Designing a minibinder against a Pacearchaeota Toprim domain protein

The target was a Toprim domain-containing protein from Candidatus Pacearchaeota, and its sequence here may represent just one domain.

Target sequence: MNEKLLKEMDNAKGYLIIVEGKKDKWALEQLGFRNIFVIHETGKSLGEKIEQIQQICSKKDKACILTDFDKKGKQMYLLLKSKLNESGVRMYNTLRNSLLKERISHIEGLYKYMEKQEEKNETRRNNS

The 89-residue starting binder: MSERERLERLRRAVAAKLAEILRRNGLGEEGERVKREFEERFRGVKPEDAEEFSWTFAMDMLDKYRVPLKDKIEASNFIDEQLEKLYRG

In silico complex, binder last:
């Protein structure tokens, strides 16, 4: 079990999670995340989306950007991070960095990754 | 090309790019320190971790020195281009 990743996920559950699409939101909801903003869900401008995120986040809350790790997702992350910082939204980057280290290429895949980790733990416990 | 040669080329290309970006932002001394640190730490990086390490190190350092967004995107694209050239053909 990756205890560091689990702790980082627990920490992030108190924050606003920003994802690209509904499939990412569904995957995170299966893992217990509830406060999720979907970037590609509406036809609103980026500026309007930044304002919505700012209204959801107080100065005490943080945002956690979990866009995918392909070229487009990395560019979206950098753009969102820059715009949210300009708007005074605080960022929690730790979980995203750990997901990249675990080579999770798409946020939807995090659910599958966690299923595999749980299967390994069940096998190890049964064999011990 | 061998895996060692690919890692060597990636290491040198990314280190040089980070130094270039920092230098053109008025941070020449800092750029040389970042280049040396990247090259030293990259030696211990396994081939399968090369992308994550290169990208995360680069973004962390450019954030630390408050480099403009356009330059961070340039670095991100450069790293992806090097990985594509060296590993994905």
């Amino acid at each position: 079990m990756n205890e560091k990743l689990l702790k980082e996920m627990d920490n992030a559950k108190g924050y606003l999670i920003i994802v690209e699409g509904k499939k990412d939101k569904w995957a995170l909801e299966q893992l217990g995340f509830r406060n999720i903003f979907v970037i590609h869900e509406t036809g609103k401008s980026l500026g309007e989306k930044i304002e919505q995120i700012q209204q959801i986040c107080s100065k005490k809350d943080k945002a956690c950007i979990l866009t995918d790790f392909d070229k487009k997702g990395k560019q979206m992350y950098l753009l969102l991070k820059s715009k949210l910082n300009e708007s005074g939204v605080r960022m929690y980057n730790t979980l995203r960095n750990s997901l990249l280290k675990e080579r999770i290429s798409h946020i939807e895949g995090l659910y599958k990754y966690m299923e595999k980790q749980e299967e390994k733990n069940e096998t190890r416990r049964n064999n011990s | 090309m061998s895996e060692r040669e690919r890692l060597e080329r990636l290491r040198r290309a990314v280190a040089a790019k980070l130094a270039e970006i920092l230098r053109r932002n008025g941070l020449g001394e800092e750029g040389e320190r970042v280049k040396r640190e990247f090259e030293e730490r990259f030696r211990g990086v396994k081939p399968e971790d090369a992308e994550e390490f290169s990208w995360t190190f680069a973004m962390d350092m450019l954030d630390k020195y408050r480099v403009p967004l356009k330059d961070k995107i340039e670095a991100s694209n450069f790293i992806d281009e090097q990985l594509e050239k060296l590993y994905r053909g």

The site of interest was a mostly helical patch spanning target residues 70–82 and 97–103, where charged and hydrophobic side chains lay close together. All structures and effects on binding below came from a prediction model, not from laboratory measurement. Each variant was built on and compared with the best design so far, called the reference.

1. E51R reversed a charge in helix 3 of the starting binder, which had no reliable pose from which to read Glu51's contacts. The variant came out ahead in the prediction and became the reference. Arg51 formed no consistent contact with the target, so the contacts did not explain the gain.

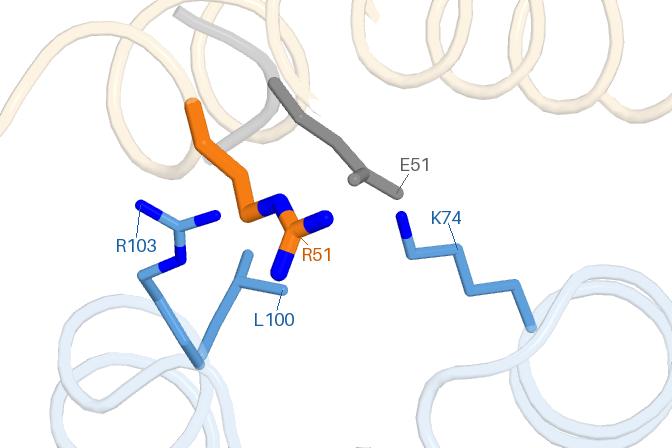
E51R near target Lys74, Leu100 and Arg103, with the old side chain gray, the new one orange and target residues blue. These views use one predicted model apiece and draw its polar contacts as dashes; only those that persist from model to model count as bonds in the text.

2. W55Y and I73L came together. In helix 3, binder Trp55 had rested against target Lys74, Tyr77 and Leu100; in helix 4, Ile73 had met target Gln75 and Leu78. The pair was predicted to bind worse. The binder moved, placing Tyr55 on target Gln55 and Leu73 on target Leu16, Asn35, Phe37 and Ile56. Either change could have loosened the original fit.

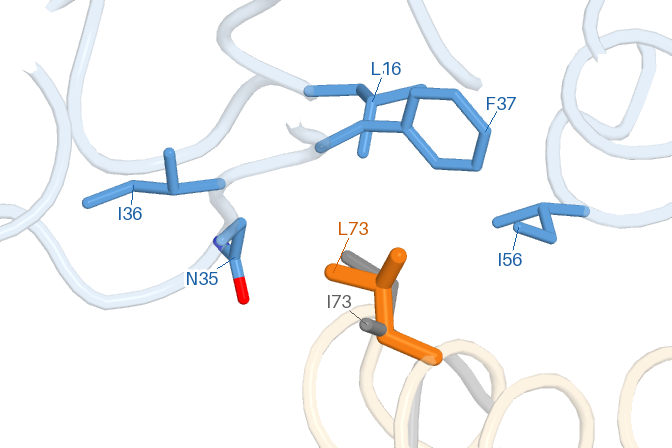
I73L with target Leu16, Asn35, Ile36, Phe37 and Ile56, the old binder superimposed on the new pose.

3. E52A shortened a helix 3 residue that lay against target Leu100 and Lys101. It was predicted to stabilize the complex and joined Arg51 in the reference. Ala52 kept both neighbors. Alanine favors helices, and its methyl group probably suited a close approach to leucine better than a charged side chain did.

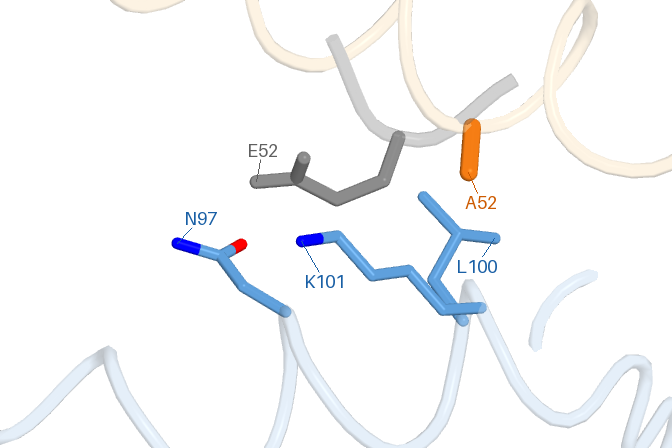
E52A beside target Asn97, Leu100 and Lys101.

4. A52F and D80Y introduced aromatic rings. Binder Ala52 had touched target Leu100 and Lys101, while Asp80, in helix 4, had formed a salt bridge with target Lys74. By the model, this variant was less likely to bind. The pose shifted, with Phe52 grazing target Glu51 and Gln55, and Tyr80 lying on target Lys44 and Gln52. Crowding, the lost salt bridge or both may have been responsible.

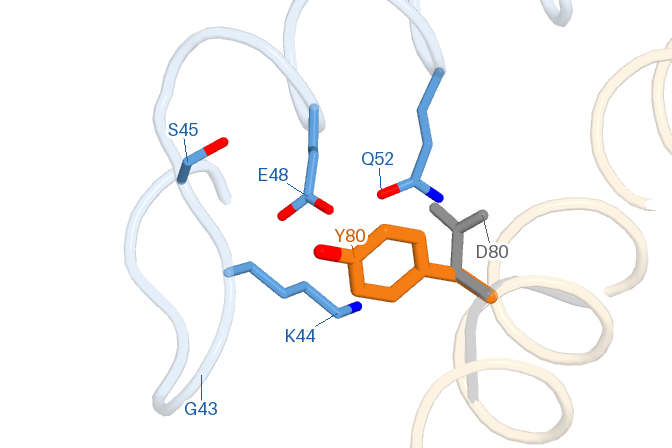
D80Y with target Gly43, Lys44, Ser45, Glu48 and Gln52, the old binder superimposed on the new pose.

5. E48Y and T56I both lay in helix 3. Binder Glu48 had only brushed target Arg103, and Thr56 had scarcely reached target Asn97 and Leu100. The variant came out far ahead in the prediction, and both changes entered the reference. Tyr48 lay against Arg103, with a backbone hydrogen bond to it, and Ile56 settled against Asn97, Leu100 and Lys101, although binder Trp55 lost contact with target Leu78. Fuller packing plausibly explained the gain, but neither change was tested alone.

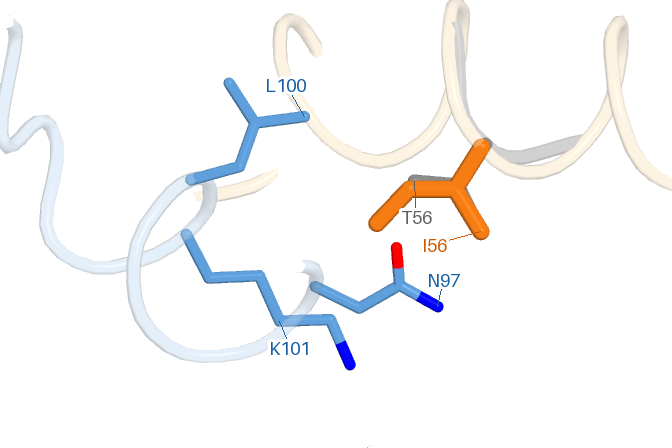
T56I beside target Asn97, Leu100 and Lys101.

6. N77D added a negative charge in helix 4, where binder Asn77 had touched target Lys71 and hydrogen-bonded to target Gln75. Predicted binding was about the same, so the reference stood. Asp77 kept those interactions and also packed against Gln75. Hydrogen bonding, which both side chains offered, seemed more relevant than charge.

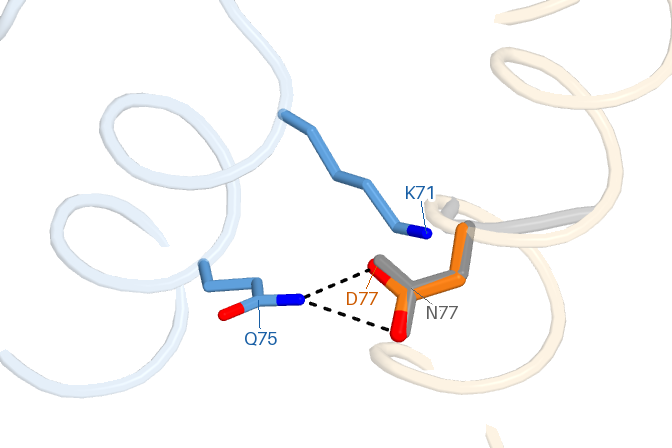
N77D beside target Lys71 and Gln75.

7. L69S put a small polar residue in helix 4, where binder Leu69 had nestled against target Leu78, Leu79 and Ser82. The model predicted much worse binding. Ser69 hydrogen-bonded to Ser82 but left both leucines, and binder Asn77 lost its hydrogen bond to target Gln75. The new polar bond was apparently a poor exchange for hydrophobic packing.

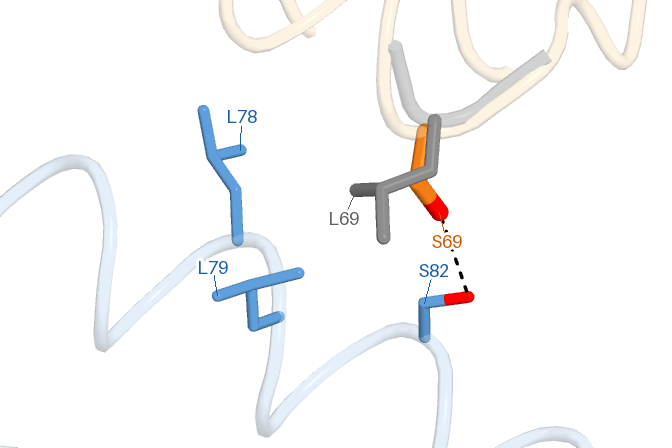
L69S beside target Leu78, Leu79 and Ser82.

8. W55F reduced the binder ring system that spanned target Lys74, Tyr77 and Leu100. It was predicted to destabilize the complex. Phe55 retained Lys74 and Leu100 but no longer reached Tyr77, suggesting that tryptophan's breadth mattered. Binder Glu81 also lost its salt bridge to target Lys71, and binder Arg51 traded one like-charged neighbor, target Arg103, for another, Lys74.

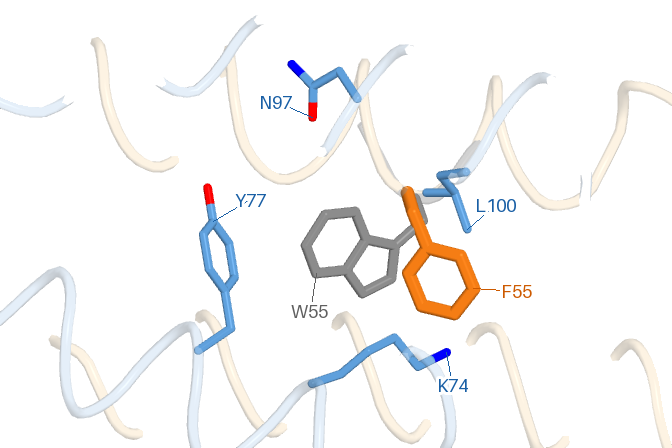
W55F among target Lys74, Tyr77, Asn97 and Leu100.

9. W55E placed an acid where the same tryptophan had covered target Lys74, Tyr77 and Leu100. This variant fell far behind in the prediction. Glu55 formed a salt bridge with Lys74 and touched Leu100, but missed Tyr77. Binder Asn77 let go of target Lys71 and Gln75, and Arg51 again moved toward Lys74. Charge pairing apparently could not replace a broad aromatic surface.

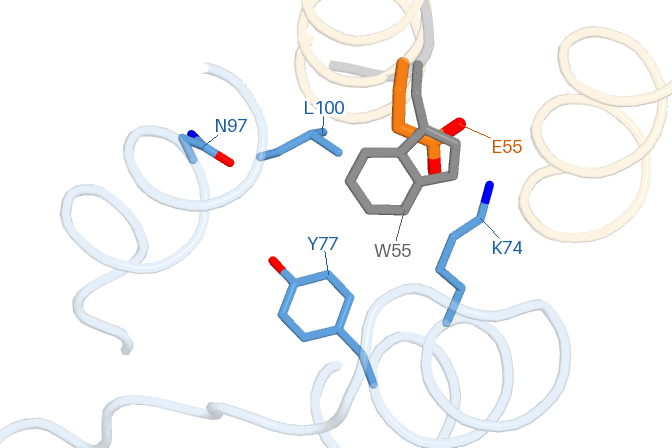
W55E among target Lys74, Tyr77, Asn97 and Leu100.

10. W55H and L69V shrank binder Trp55, which had touched target Lys74, Tyr77 and Leu100, and Leu69, which had touched target Leu78, Leu79 and Ser82. The combination was less likely to bind, by the model. His55 held only Leu100, whereas Val69 kept leucine's partners. Binder Ser76 gained a hydrogen bond to Lys74, but Asn77 lost its hydrogen bond and Glu81 its salt bridge. Reduced coverage at position 55 fitted the earlier pattern, though valine may have contributed.

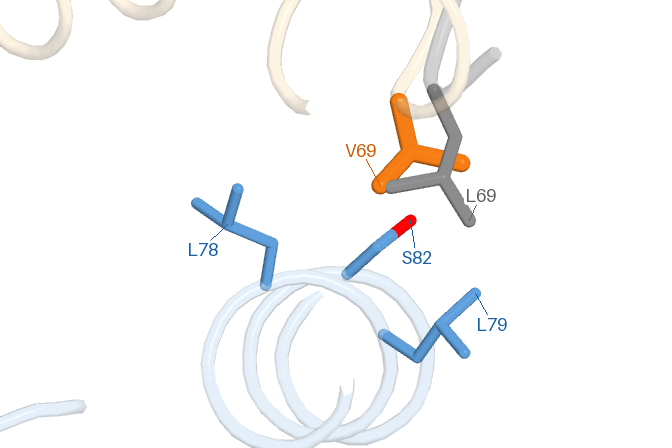
L69V beside target Leu78, Leu79 and Ser82.

11. M59W and D63S altered helix 3, where binder Met59 had leaned on target Leu78 and Asp63 had formed a salt bridge with target Lys81. They were predicted to destabilize the complex greatly, and no reliable pose emerged. Tryptophan may have been too bulky, and serine could not pair charges with lysine, but the effects were inseparable.

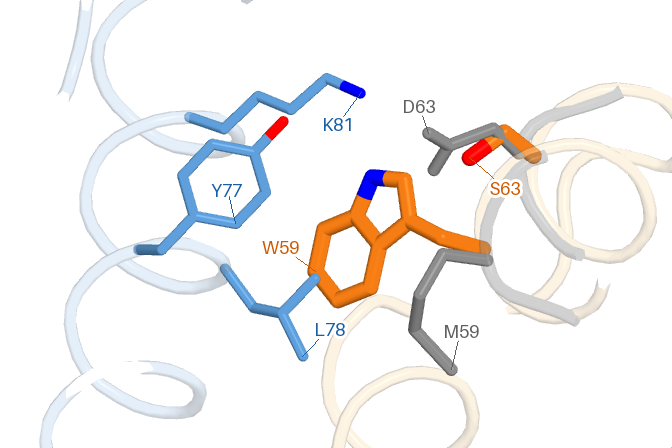
M59W and D63S with target Tyr77, Leu78 and Lys81, the variant superimposed on the earlier design's pose.

12. M59L and L69F exchanged hydrophobic residues around target Leu78, which both binder Met59 and Leu69 had touched; Leu69 had also reached target Leu79 and Ser82. The variant came out behind in the prediction. Leu59 kept Leu78, and Phe69 kept both leucines but lost Ser82. Binder Trp55 regained Leu78 and binder Asp60 paired with target Lys81, while binder Asn77 and Glu81 lost target Lys71. The new shapes may have pulled helix 4 slightly out of place.

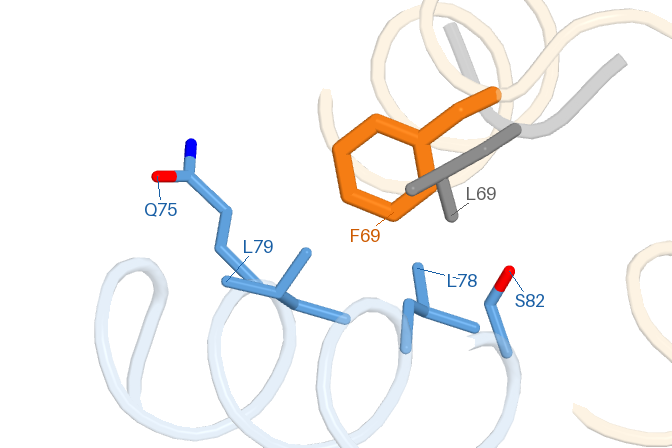
L69F beside target Gln75, Leu78, Leu79 and Ser82.

13. I73K and E81P both fell in helix 4. Binder Ile73 had packed against target Gln75 and Leu78, and Glu81 had formed a salt bridge with target Lys71. By the model, binding became far less likely, and the binder could not be placed with confidence. Lysine would bring charge to a hydrophobic contact, while proline would remove the salt bridge and disrupt the helix. Either might have sufficed.

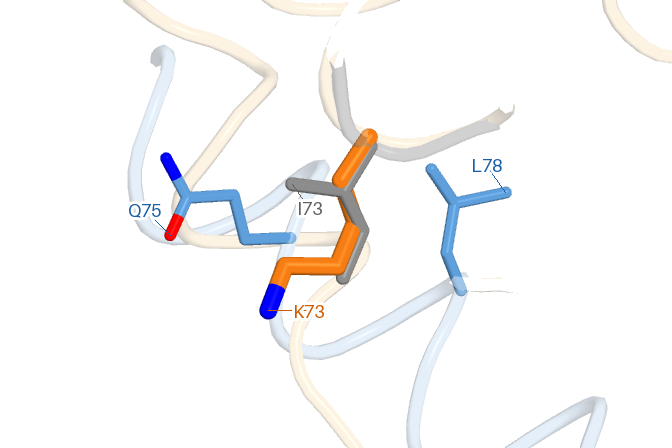
I73K with target Gln75 and Leu78, the variant superimposed on the earlier design's pose.

14. I56Y put a ring where binder Ile56 had fitted against target Asn97, Leu100 and Lys101. It was predicted to bind much worse. Tyr56 touched Asn97 and Leu100 and hydrogen-bonded to Asn97, but lost Lys101. Binder Tyr48 gained a hydrogen bond to the Lys101 backbone. The ring probably fitted too poorly for these extra bonds to compensate.

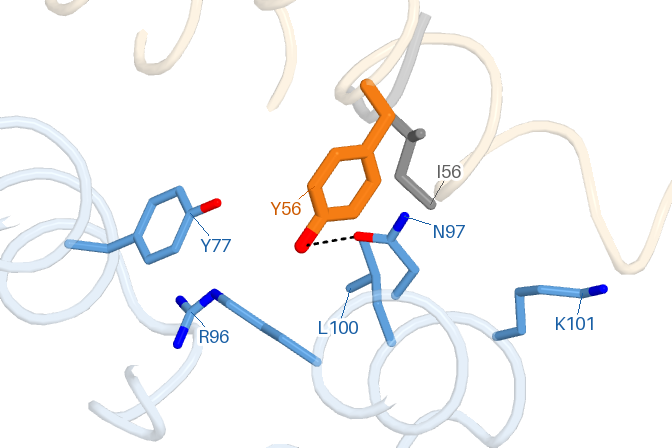
I56Y among target Tyr77, Arg96, Asn97, Leu100 and Lys101.

15. A52V modestly enlarged the binder residue facing target Leu100 and Lys101. The prediction put it far behind. Val52 kept both contacts, but binder Ile56 lost Leu100. Valine branches close to the backbone and may have propped helix 3 away from the target.

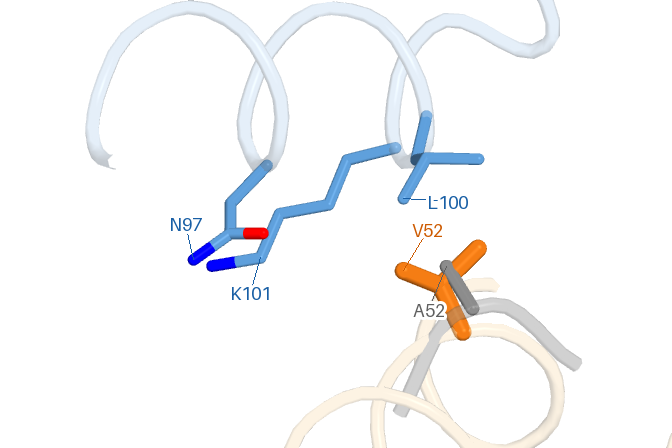
A52V beside target Asn97, Leu100 and Lys101.

16. L69R and K72Q changed helix 4, where binder Leu69 had met target Leu78, Leu79 and Ser82, and Lys72 had just skimmed Leu78. Together they were predicted to destabilize the complex severely. Arg69 kept Leu79 and Ser82, lost Leu78 and came close to the like charge of target Lys83. Gln72 remained peripheral, and binder Glu81 lost its salt bridge. Arginine was the likelier cause, though it was not tested alone.

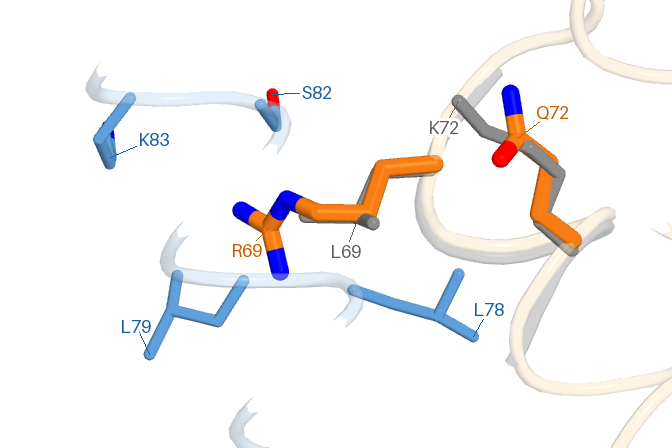
L69R and K72Q beside target Leu78, Leu79, Ser82 and Lys83.

17. A52L put a longer hydrophobic side chain where binder Ala52 had touched target Leu100 and Lys101. Predicted binding was far worse, with no dependable pose. As with valine, there seemed to be little room for branched bulk; the original glutamate may have been flexible enough to bend aside.

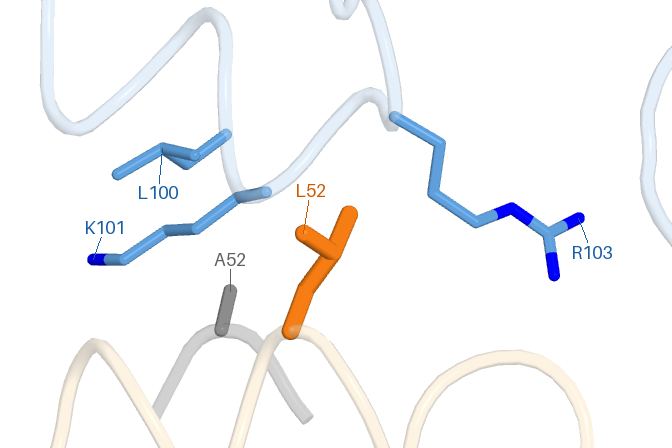
A52L near target Leu100, Lys101 and Arg103.

18. I56F set a nonpolar ring in place of binder Ile56, the neighbor of target Asn97, Leu100 and Lys101. The model judged it much less likely to bind. Like tyrosine, Phe56 touched Asn97 and Leu100 but lost Lys101, suggesting that the difficulty lay in the ring's shape and not in tyrosine's hydroxyl.

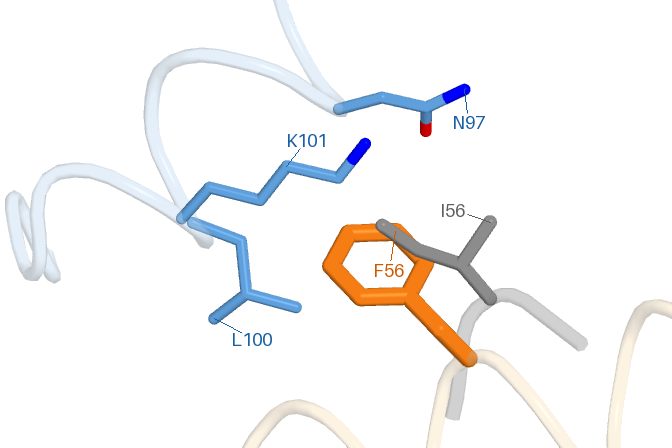
I56F beside target Asn97, Leu100 and Lys101.

The best design was variant 5, carrying E48Y, E51R, E52A and T56I. It came out far ahead of the start in the prediction, with a confidently modelled interface.

Final sequence: MSERERLERLRRAVAAKLAEILRRNGLGEEGERVKREFEERFRGVKPYDARAFSWIFAMDMLDKYRVPLKDKIEASNFIDEQLEKLYRG

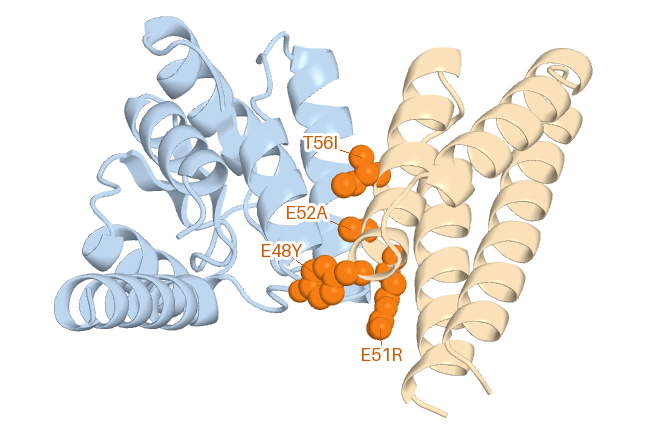
The final complex, with the target pale blue, the binder pale orange and side chains differing from the start as orange spheres.

Against this target, the predictions favored close packing by binder helices 3 and 4. Around target Leu100, they preferred a small alanine at binder position 52, a broad tryptophan at 55 and an aliphatic isoleucine at 56, the last arriving together with Tyr48 against target Arg103. Binder Arg51 was favored for reasons the contacts left unclear, since it ended up near that same positive residue. Around target Leu78, the best model used hydrophobic Met59, Leu69 and Ile73, of which only Leu69 was varied alone.

Polar contacts bordered this packing. Binder Asp63, Asp80 and Glu81 paired with target Lys81, Lys74 and Lys71, respectively, though none was tested separately, and binder position 77 accepted asparagine or aspartate opposite target Gln75. On the binder, the predictions argued against branched bulk at 52, smaller residues at 55, aromatic rings at 56 and polar residues at 69, even where the change bought a new hydrogen bond or salt bridge.